# A minibinder for the helical face of a rubrerythrin-domain protein

The target, a rubrerythrin diiron-binding domain-containing protein from Spirochaetota, possibly shown as a single domain: MQPLNVHEIIQFAVQIEKNGLDFYLDQKTKNSRPEIKKIFSELAEDEIRHAEIFQAMSDKIHACEPAESFPEDYFLYIKSFSDRLIFNSAQNRIQAGQIRHPAEALDFACARELEAIAYYQEIQKITGPETRSAVEKIISEERGHFLKLSAILKTLR

The starting 68-residue minibinder: QEFYLKMKTPRDQIRALGLVLKFLNDPANAAKSLDAQVDEVAARLRAKFPGYEPDEAEIRRLIEYIQQ

Predicted complex (target, then binder):
Amino acid sequence: MQPLNVHEIIQFAVQIEKNGLDFYLDQKTKNSRPEIKKIFSELAEDEIRHAEIFQAMSDKIHACEPAESFPEDYFLYIKSFSDRLIFNSAQNRIQAGQIRHPAEALDFACARELEAIAYYQEIQKITGPETRSAVEKIISEERGHFLKLSAILKTLR
Amino acid sequence: QEFYLKMKTPRDQIRALGLVLKFLNDPANAAKSLDAQVDEVAARLRAKFPGYEPDEAEIRRLIEYIQQ
């Protein structure tokens, strides 16, 4: 098995952001309150913009930088971490019938936002200064997403 | 499920969807008729992606989904 390249680790972030987009659009369609639908629309727009930023980073690194190898334990850690976010997302659990209550879906999504921040911090450790700065801005916006989701949760009770 | 527009590259798929979301998040655009929205999105996609030929049925399905 070949170890992951930096551009592949960043490519996983693209999918994490696309999964978040899918969740927010789905939540928007399931909510009737206009002010809450607007929040989900804003979160969806943020997620697609983040996906574009990560995709551009991945493409540039793939074109411009030689592959780096990582210690096997770090590779396994990163792969396990990204698999959790990609394949055990809030939207995947909803589609499998494992989450049916709206508050439960939002609570799960809050946890995934915090886990996404932790994953993006790993990207920062393995990239150069330009990339680290761009990722820090995305992390800051993801903290804002966590706060907005938490606020919506409070309105459900 | 497959609401991404058909584009040449994954990056352009992302960029195209971002254009549609930004268009619809503007209240002035969200208030337009569906036919007007489809026409304007198609025009903006042609402008942003030279050589792209809009599929108006695909665009309509995407707008309908987003605005449910």

The site lay on target helices, where hydrophobic Leu21, Leu25 and Ile48 were flanked by charged residues such as Lys18, Asp22, Glu45 and Glu52. The binder met it with its N-terminal loop, helix 1 and the end of helix 4.

All structures and changes in binding described here were computed, and none was observed experimentally. Each trial modified the current lead, initially the starting design, and its substitutions were kept only if it improved on that lead.

## Helix 1 and the chain ends

Trial 1 made Gly18→Gln/Lys22→Asn/Tyr65→Asp in the binder, and predicted binding worsened sharply. Binder Gly18 and Lys22 had only grazed target Ile48 and Glu45, respectively, while Tyr65 had rested on target Leu25. The variant had no reliable pose, but a carboxylate is a poor partner for leucine, and glutamine needs room that glycine does not.

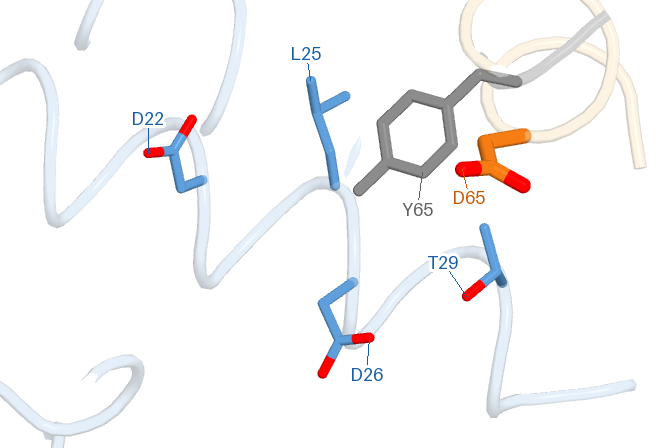
Binder Tyr65→Asp near target Asp22, Leu25, Asp26 and Thr29, with the old side chain gray, the new one orange and target residues blue. Dashes in these pictures mark polar contacts in a single prediction; only those that persist from model to model count as bonds in the text.

For predicted binding, Phe3→Tyr/Ile14→Leu/Leu17→Pro in trial 2 was very harmful. Binder Phe3 had lain against target Asp22 and Leu25, Ile14 against target Ile48, Ala51, Glu52 and Gln55, and Leu17 against target Leu21 and Ile48. No dependable complex emerged. Proline cannot donate a backbone hydrogen bond and may have distorted helix 1.

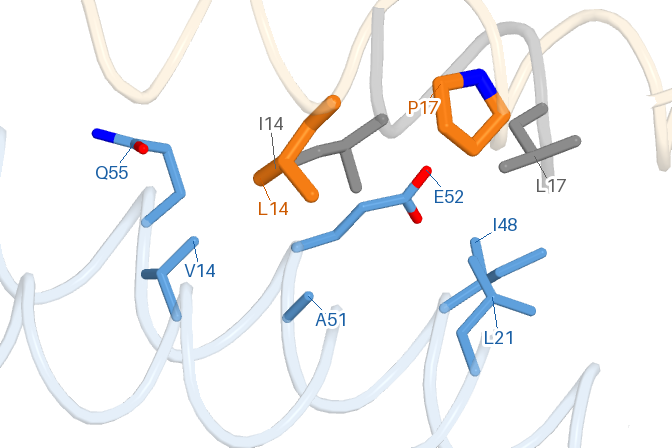
Binder Ile14→Leu/Leu17→Pro near target Leu21, Ile48, Ala51 and Glu52.

The Arg11→Ile/Leu17→Phe/Lys22→Tyr variant of trial 3 was predicted to perform worse than the current lead. Binder Arg11 had leaned on target Gln55, and the variant's placement was uncertain. Removing two positive charges opposite an acidic surface may have hurt, as may the extra bulk at binder position 17.

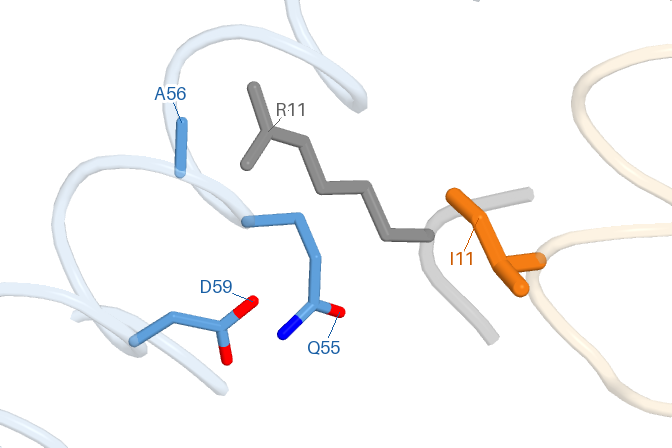
Binder Arg11→Ile, laid onto the earlier design's pose, near target Gln55, Ala56 and Asp59.

Trial 4 introduced Gln1→His/Ala28→Glu/Gln67→Asn, and predicted binding improved. None of these binder positions had touched the target consistently, and afterwards only Asn67 did, brushing target Lys28. The contacts did not explain the gain. This variant became the current lead.

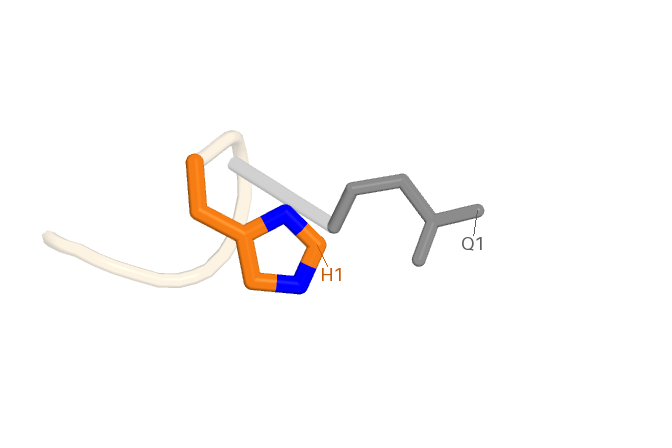
Binder Gln1→His, with the old binder laid onto the new pose and no target residue close enough to draw.

## The patch around target Ile48 and Ala51

In trial 5, Ile14→Phe/Asp26→Asn/Tyr65→Phe was harmful to predicted binding. Binder Phe14 reached target Val14 and kept Ala51 and Glu52, but lost Ile48 and Gln55. Binder Phe65 lay on target Thr29 rather than Leu25, and position 26 made no lasting contact. Binder Arg11 gained a salt bridge to target Glu52, while binder Leu21 left target Ile48.

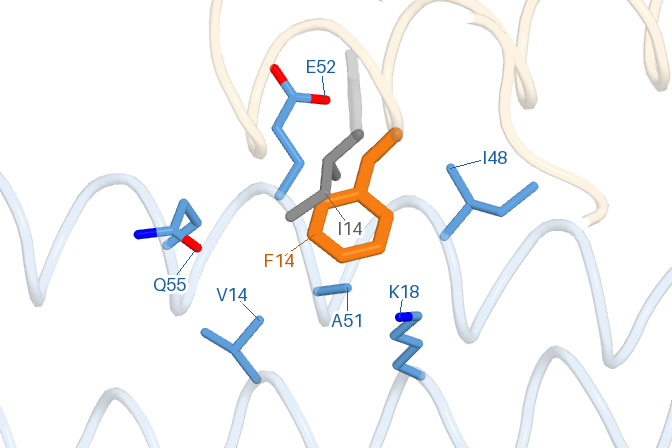
Binder Ile14→Phe near target Val14, Ile48, Ala51 and Gln55.

The Ile14→Phe/Asp26→Asn variant of trial 6 was predicted to outperform the current lead, and replaced it. Binder Phe14 retained the isoleucine's partners and added target Val14 and Lys18, suggesting that the ring covered more of this patch. Binder Arg11 took over the salt bridge to target Glu52 from Arg15. Binder Asn26 remained out of contact, though a contribution could not be excluded.

Trials 5 and 6 differed only at binder position 65, which isolated Tyr65→Phe as costly in this background. The tyrosine hydroxyl evidently mattered, although no hydrogen bond to the target explained why.

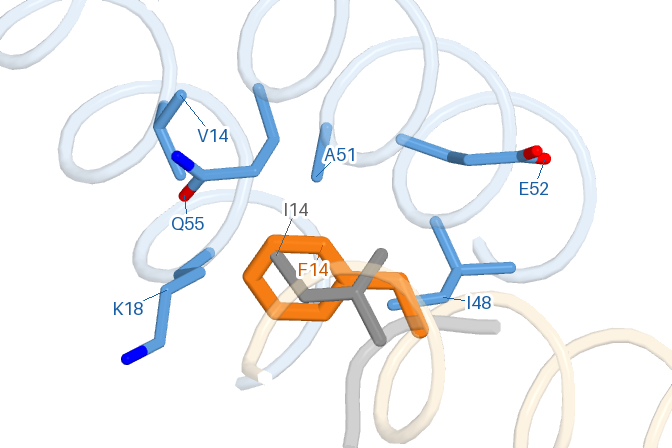
Binder Ile14→Phe near target Val14, Lys18, Ile48 and Glu52.

## The surface around target Leu21 and Leu25

With His1→Gln/Phe3→Lys/Glu28→Ala in trial 7, predicted binding fell steeply. Binder Phe3 had covered target Leu21, Asp22 and Leu25, whereas Lys3 formed only a salt bridge with that aspartate. Neighboring Tyr4 also lost its hold on target Lys18 and Leu21. An exposed ion pair probably could not replace this packing, although the two reversions, neither touching the target, may have contributed.

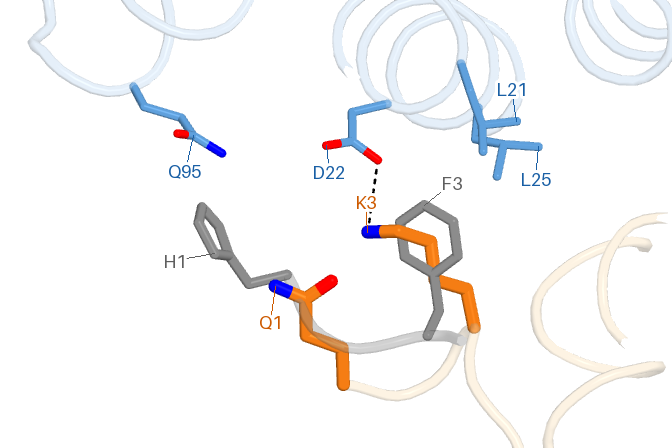
Binder Phe3→Lys/His1→Gln with target Leu21, Asp22, Leu25 and Gln95.

For predicted binding, Phe3→Tyr/Asn67→Ala in trial 8 was strongly detrimental, and no trustworthy pose was found. Binder Asn67 had only skimmed target Lys28, so Phe3 was the likelier cause. An added hydroxyl might be hard to accommodate against the target's leucines.

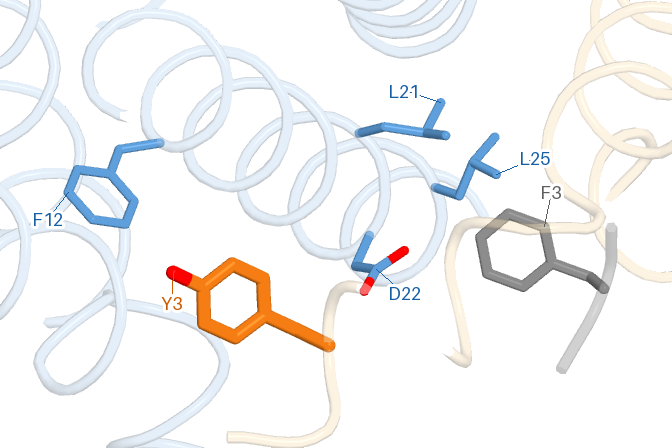
Binder Phe3→Tyr, laid onto the earlier design's pose, near target Leu21, Asp22 and Leu25.

The Gly18→Ala/Tyr65→Arg/Ile66→Met variant of trial 9 was predicted to perform far worse than the current lead. Binder Tyr65 had packed against target Leu25 and Thr29, but Arg65 merely grazed the threonine. Binder Met66 reached target Leu25 and preserved the backbone hydrogen bond to target Lys28, while Ala18, like glycine, hardly met target Ile48. Losing the ring at position 65 was a plausible cause.

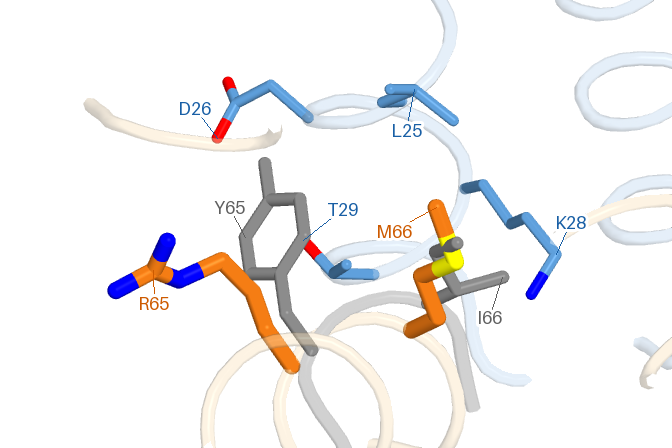
Binder Tyr65→Arg/Ile66→Met near target Leu25, Lys28 and Thr29.

Trial 10 made Leu21→Ile/Ile59→Val/Ile63→Val in the binder, and predicted binding improved. Binder residue 21 shifted from target Ala44 and Ile48 to Glu45, and binder Ile66 gained contact with target Leu25. Neither valine touched the target steadily. Smaller side chains might have let helix 4 settle differently, but the contacts offered no clear explanation. All three substitutions entered the current lead.

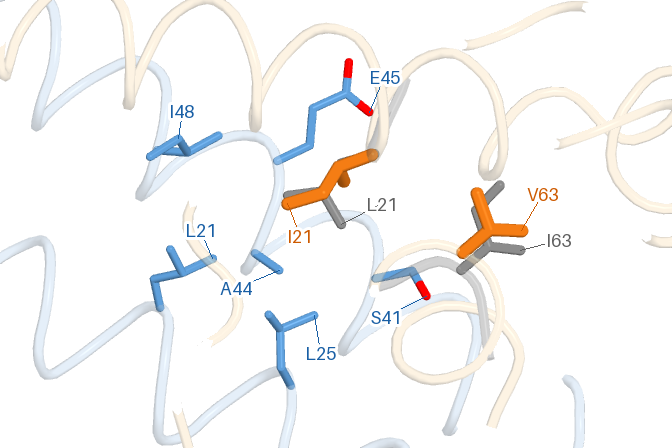
Binder Leu21→Ile/Ile63→Val with target Leu25, Ala44, Glu45 and Ile48.

In trial 11, Pro10→Leu/Tyr65→Phe was very damaging to predicted binding. Binder Pro10 had rested on target Gln55 and Tyr65 on target Leu25, and the variant could not be placed reliably. The result agreed with the earlier cost of Phe65, though losing a proline suited to the start of helix 1 may have added to it.

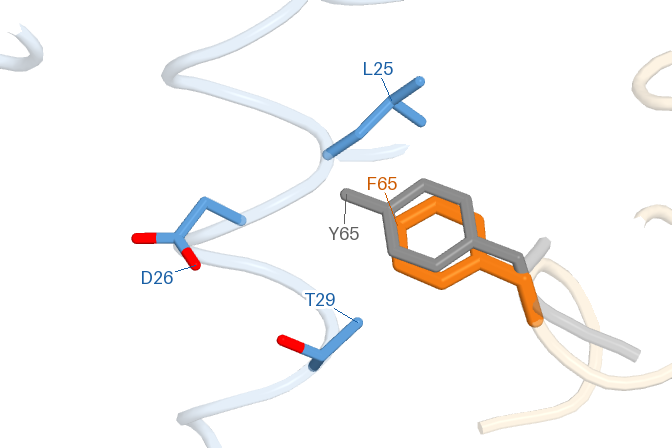
Binder Tyr65→Phe near target Leu25, Asp26 and Thr29.

## The acidic residues facing helix 1

The Tyr4→Ala/Arg11→Tyr/Gln68→Lys variant of trial 12 was predicted to fall far short of the current lead. Binder Ala4 lost the tyrosine's contact with target Lys18. Binder Tyr11 packed on target Glu52, Gln55 and Ala56 but could not form arginine's salt bridge. Binder Lys68 kept the contact with target Thr29 and the backbone hydrogen bond to target Lys37, so suspicion fell on the other two substitutions.

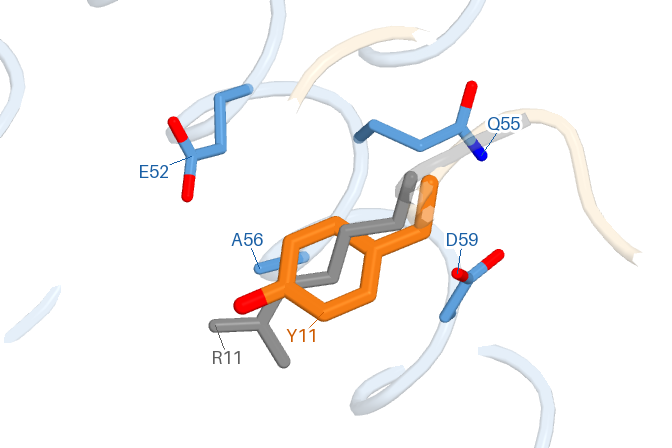
Binder Arg11→Tyr near target Glu52, Gln55, Ala56 and Asp59.

Trial 13 introduced Gly18→Asp/Asn25→Asp/Tyr65→Arg, and predicted binding worsened greatly, with no credible pose. Binder Asn25 had hydrogen-bonded to target Glu45 and the backbone of target Ser41. Aspartate lacks that amide donor and would be expected to repel the glutamate. The other substitutions put charges where the binder had met hydrophobic target Ile48 and Leu25.

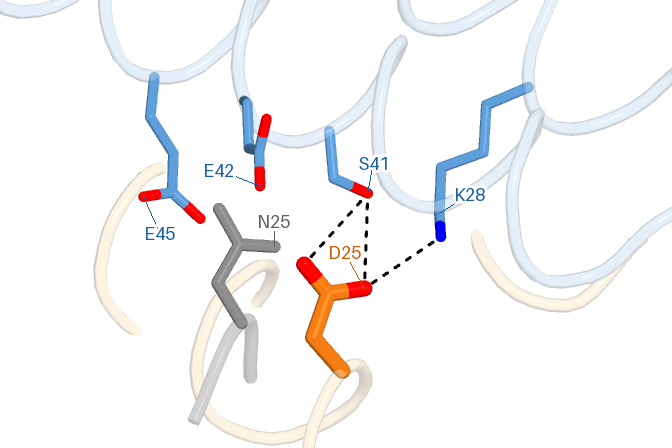
Binder Asn25→Asp near target Lys28, Ser41, Glu42 and Glu45.

For predicted binding, Phe3→Tyr/Leu17→Phe/Asn25→His in trial 14 was severely harmful. Binder Tyr3 lost steady contact with the target, reinforcing the doubts about tyrosine there. Binder Phe17 extended from target Ile48 to Leu21 and Leu25, perhaps displacing other packing, since binder Ile66 left target Leu25. Binder His25 still hydrogen-bonded to target Glu45 and touched Glu42, but gave up Ser41.

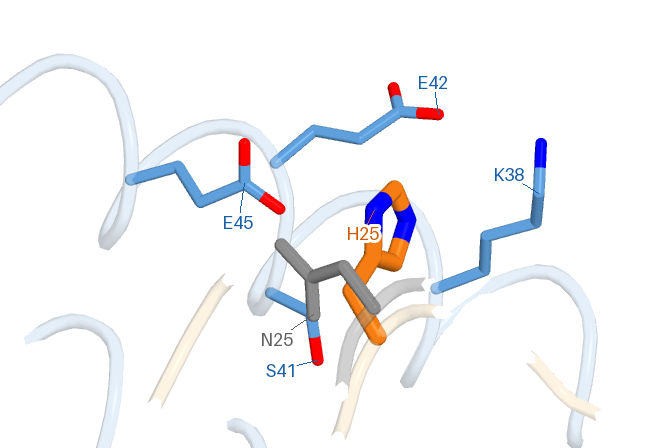
Binder Asn25→His near target Ser41, Glu42 and Glu45.

The Tyr4→Leu/Ile21→Trp/Asn25→Asp variant of trial 15 was predicted to perform much worse than the current lead. Binder Trp21 spread over target Leu21, Leu25, Ala44 and Ile48 and hydrogen-bonded to target Ser41. However, binder Phe3 and Ile66 lost target Leu25, and Phe14 lost target Ile48, which suggested crowding. Binder Asp25 bonded to target Ser41 but sat near the like charge of Glu45, and Leu4 scarcely reached target Lys18.

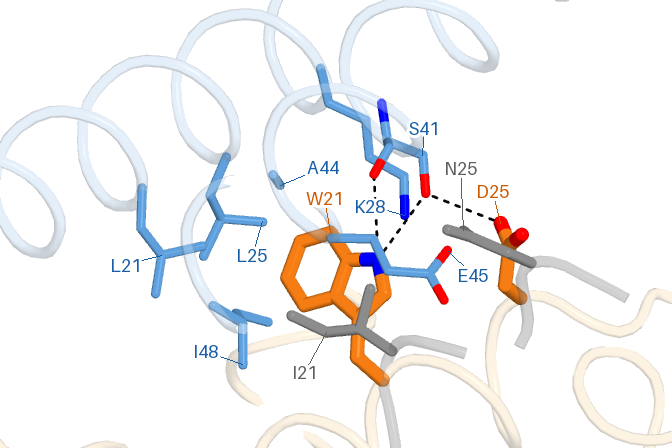
Binder Ile21→Trp/Asn25→Asp near target Leu25, Ser41, Glu45 and Ile48.

## Side-chain size across the hydrophobic face

With Tyr4→Phe/Phe14→Leu/Ile66→Phe in trial 16, predicted binding held about steady, and the current lead stayed. Binder Phe4 still packed on target Lys18, and Leu14 kept all of phenylalanine's partners except target Val14. Binder Phe66 retained target Leu25 and the backbone bond to target Lys28. These positions apparently tolerated similar hydrophobic side chains, although gains and losses might have canceled.

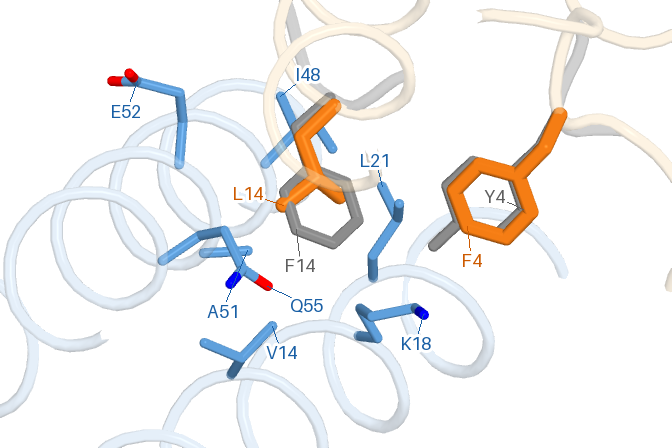
Binder Phe14→Leu/Tyr4→Phe near target Val14, Lys18, Leu21 and Ile48.

In trial 17, Ile21→Tyr/Ile66→Tyr was highly unfavorable for predicted binding. Binder Ile21 had lain against target Glu45 and Ile66 against target Leu25, and no convincing pose remained. Since position 66 had accepted a ring in trial 16, excess bulk at position 21 was a reasonable inference, though the hydroxyl of Tyr66 could also have interfered.

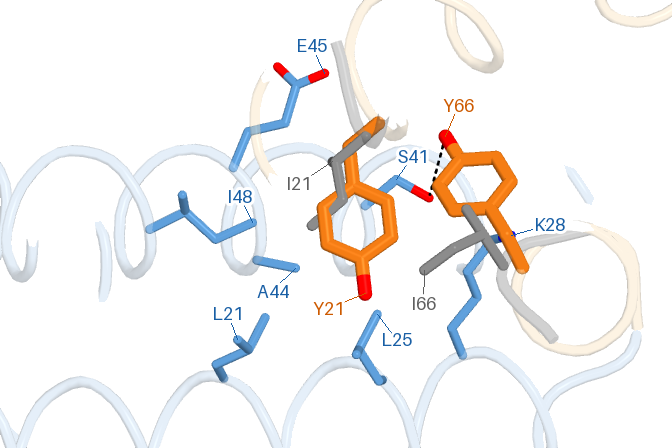
Binder Ile21→Tyr/Ile66→Tyr near target Leu25, Lys28, Glu45 and Ile48.

The Arg11→His/Leu17→Val variant of trial 18 was predicted to perform far below the current lead. Binder His11, shorter and mostly uncharged, touched target Gln55 but lost Ala56 and the salt bridge to Glu52. Binder Val17 left target Ile48 and only brushed target Leu21. Either shortening could have loosened helix 1, and binder Tyr4 also lost target Lys18.

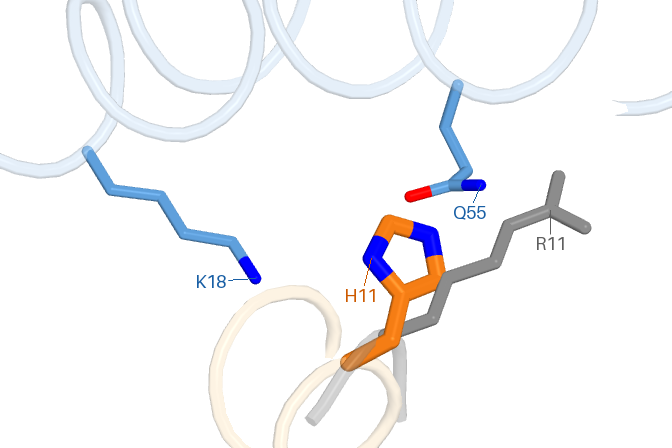
Binder Arg11→His, with the old binder laid onto the new pose, near target Lys18 and Gln55.

Trial 19 made Phe14→Met/Lys32→Arg, and predicted binding worsened. Binder Met14 kept most of the ring's partners but lost target Lys18, which both phenylalanine and leucine had reached. That loss and methionine's flexibility may have been responsible. Binder position 32 had no steady target contact before or after.

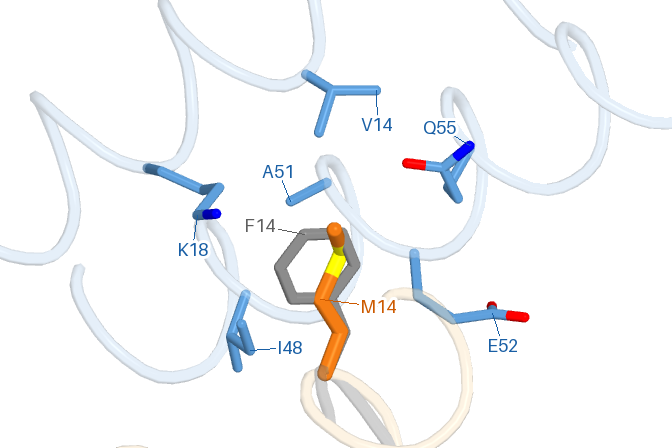
Binder Phe14→Met near target Val14, Lys18, Ile48 and Glu52.

## What the target wants from a binder

The best design overall came from trial 10 and carried the substitutions of trials 4, 6 and 10. It was predicted to bind far better than the starting design, with a confidently modeled interface.

Its sequence was: HEFYLKMKTPRDQFRALGLVIKFLNNPENAAKSLDAQVDEVAARLRAKFPGYEPDEAEVRRLVEYINQ

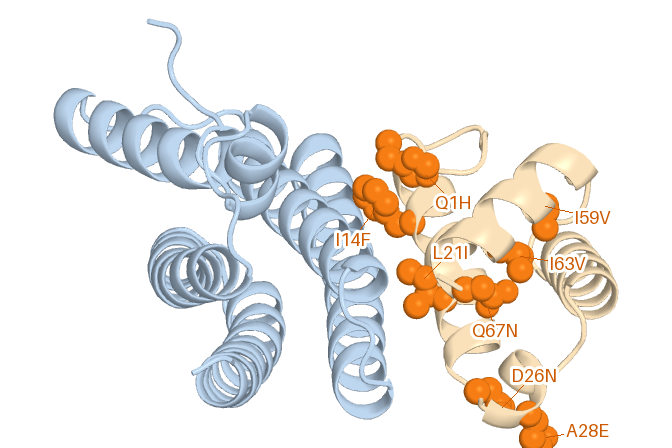
The final complex, with the target pale blue, the binder pale orange and side chains that differ from the start as orange spheres.

The predictions favored hydrophobic cover across the site. Binder Phe3 lay on target Leu21 and Leu25, with Tyr65 and Ile66 also meeting that Leu25. Binder position 14 suited phenylalanine, or possibly leucine, spanning target Lys18, Ile48 and Ala51. Binder position 4 appeared to need an aromatic ring against target Lys18, while leucine at 17 and isoleucine at 21 supplied moderate bulk beside a small Gly18.

Among polar contacts, the predictions favored binder Arg11 paired with target Glu52, and binder Asn25 bridging target Ser41 and Glu45. Binder positions 66 and 68 bonded to target Lys28 and Lys37 through the backbone, and those bonds survived side-chain changes.

Designs were predicted to fare worse when they carried tyrosine or lysine at binder position 3, proline in mid-helix, large rings at 17 or 21, aspartate facing target Glu45, or any tested replacement of Arg11 or Tyr65. Only Tyr65→Phe was isolated, so the other preferences remained inferences from combined substitutions.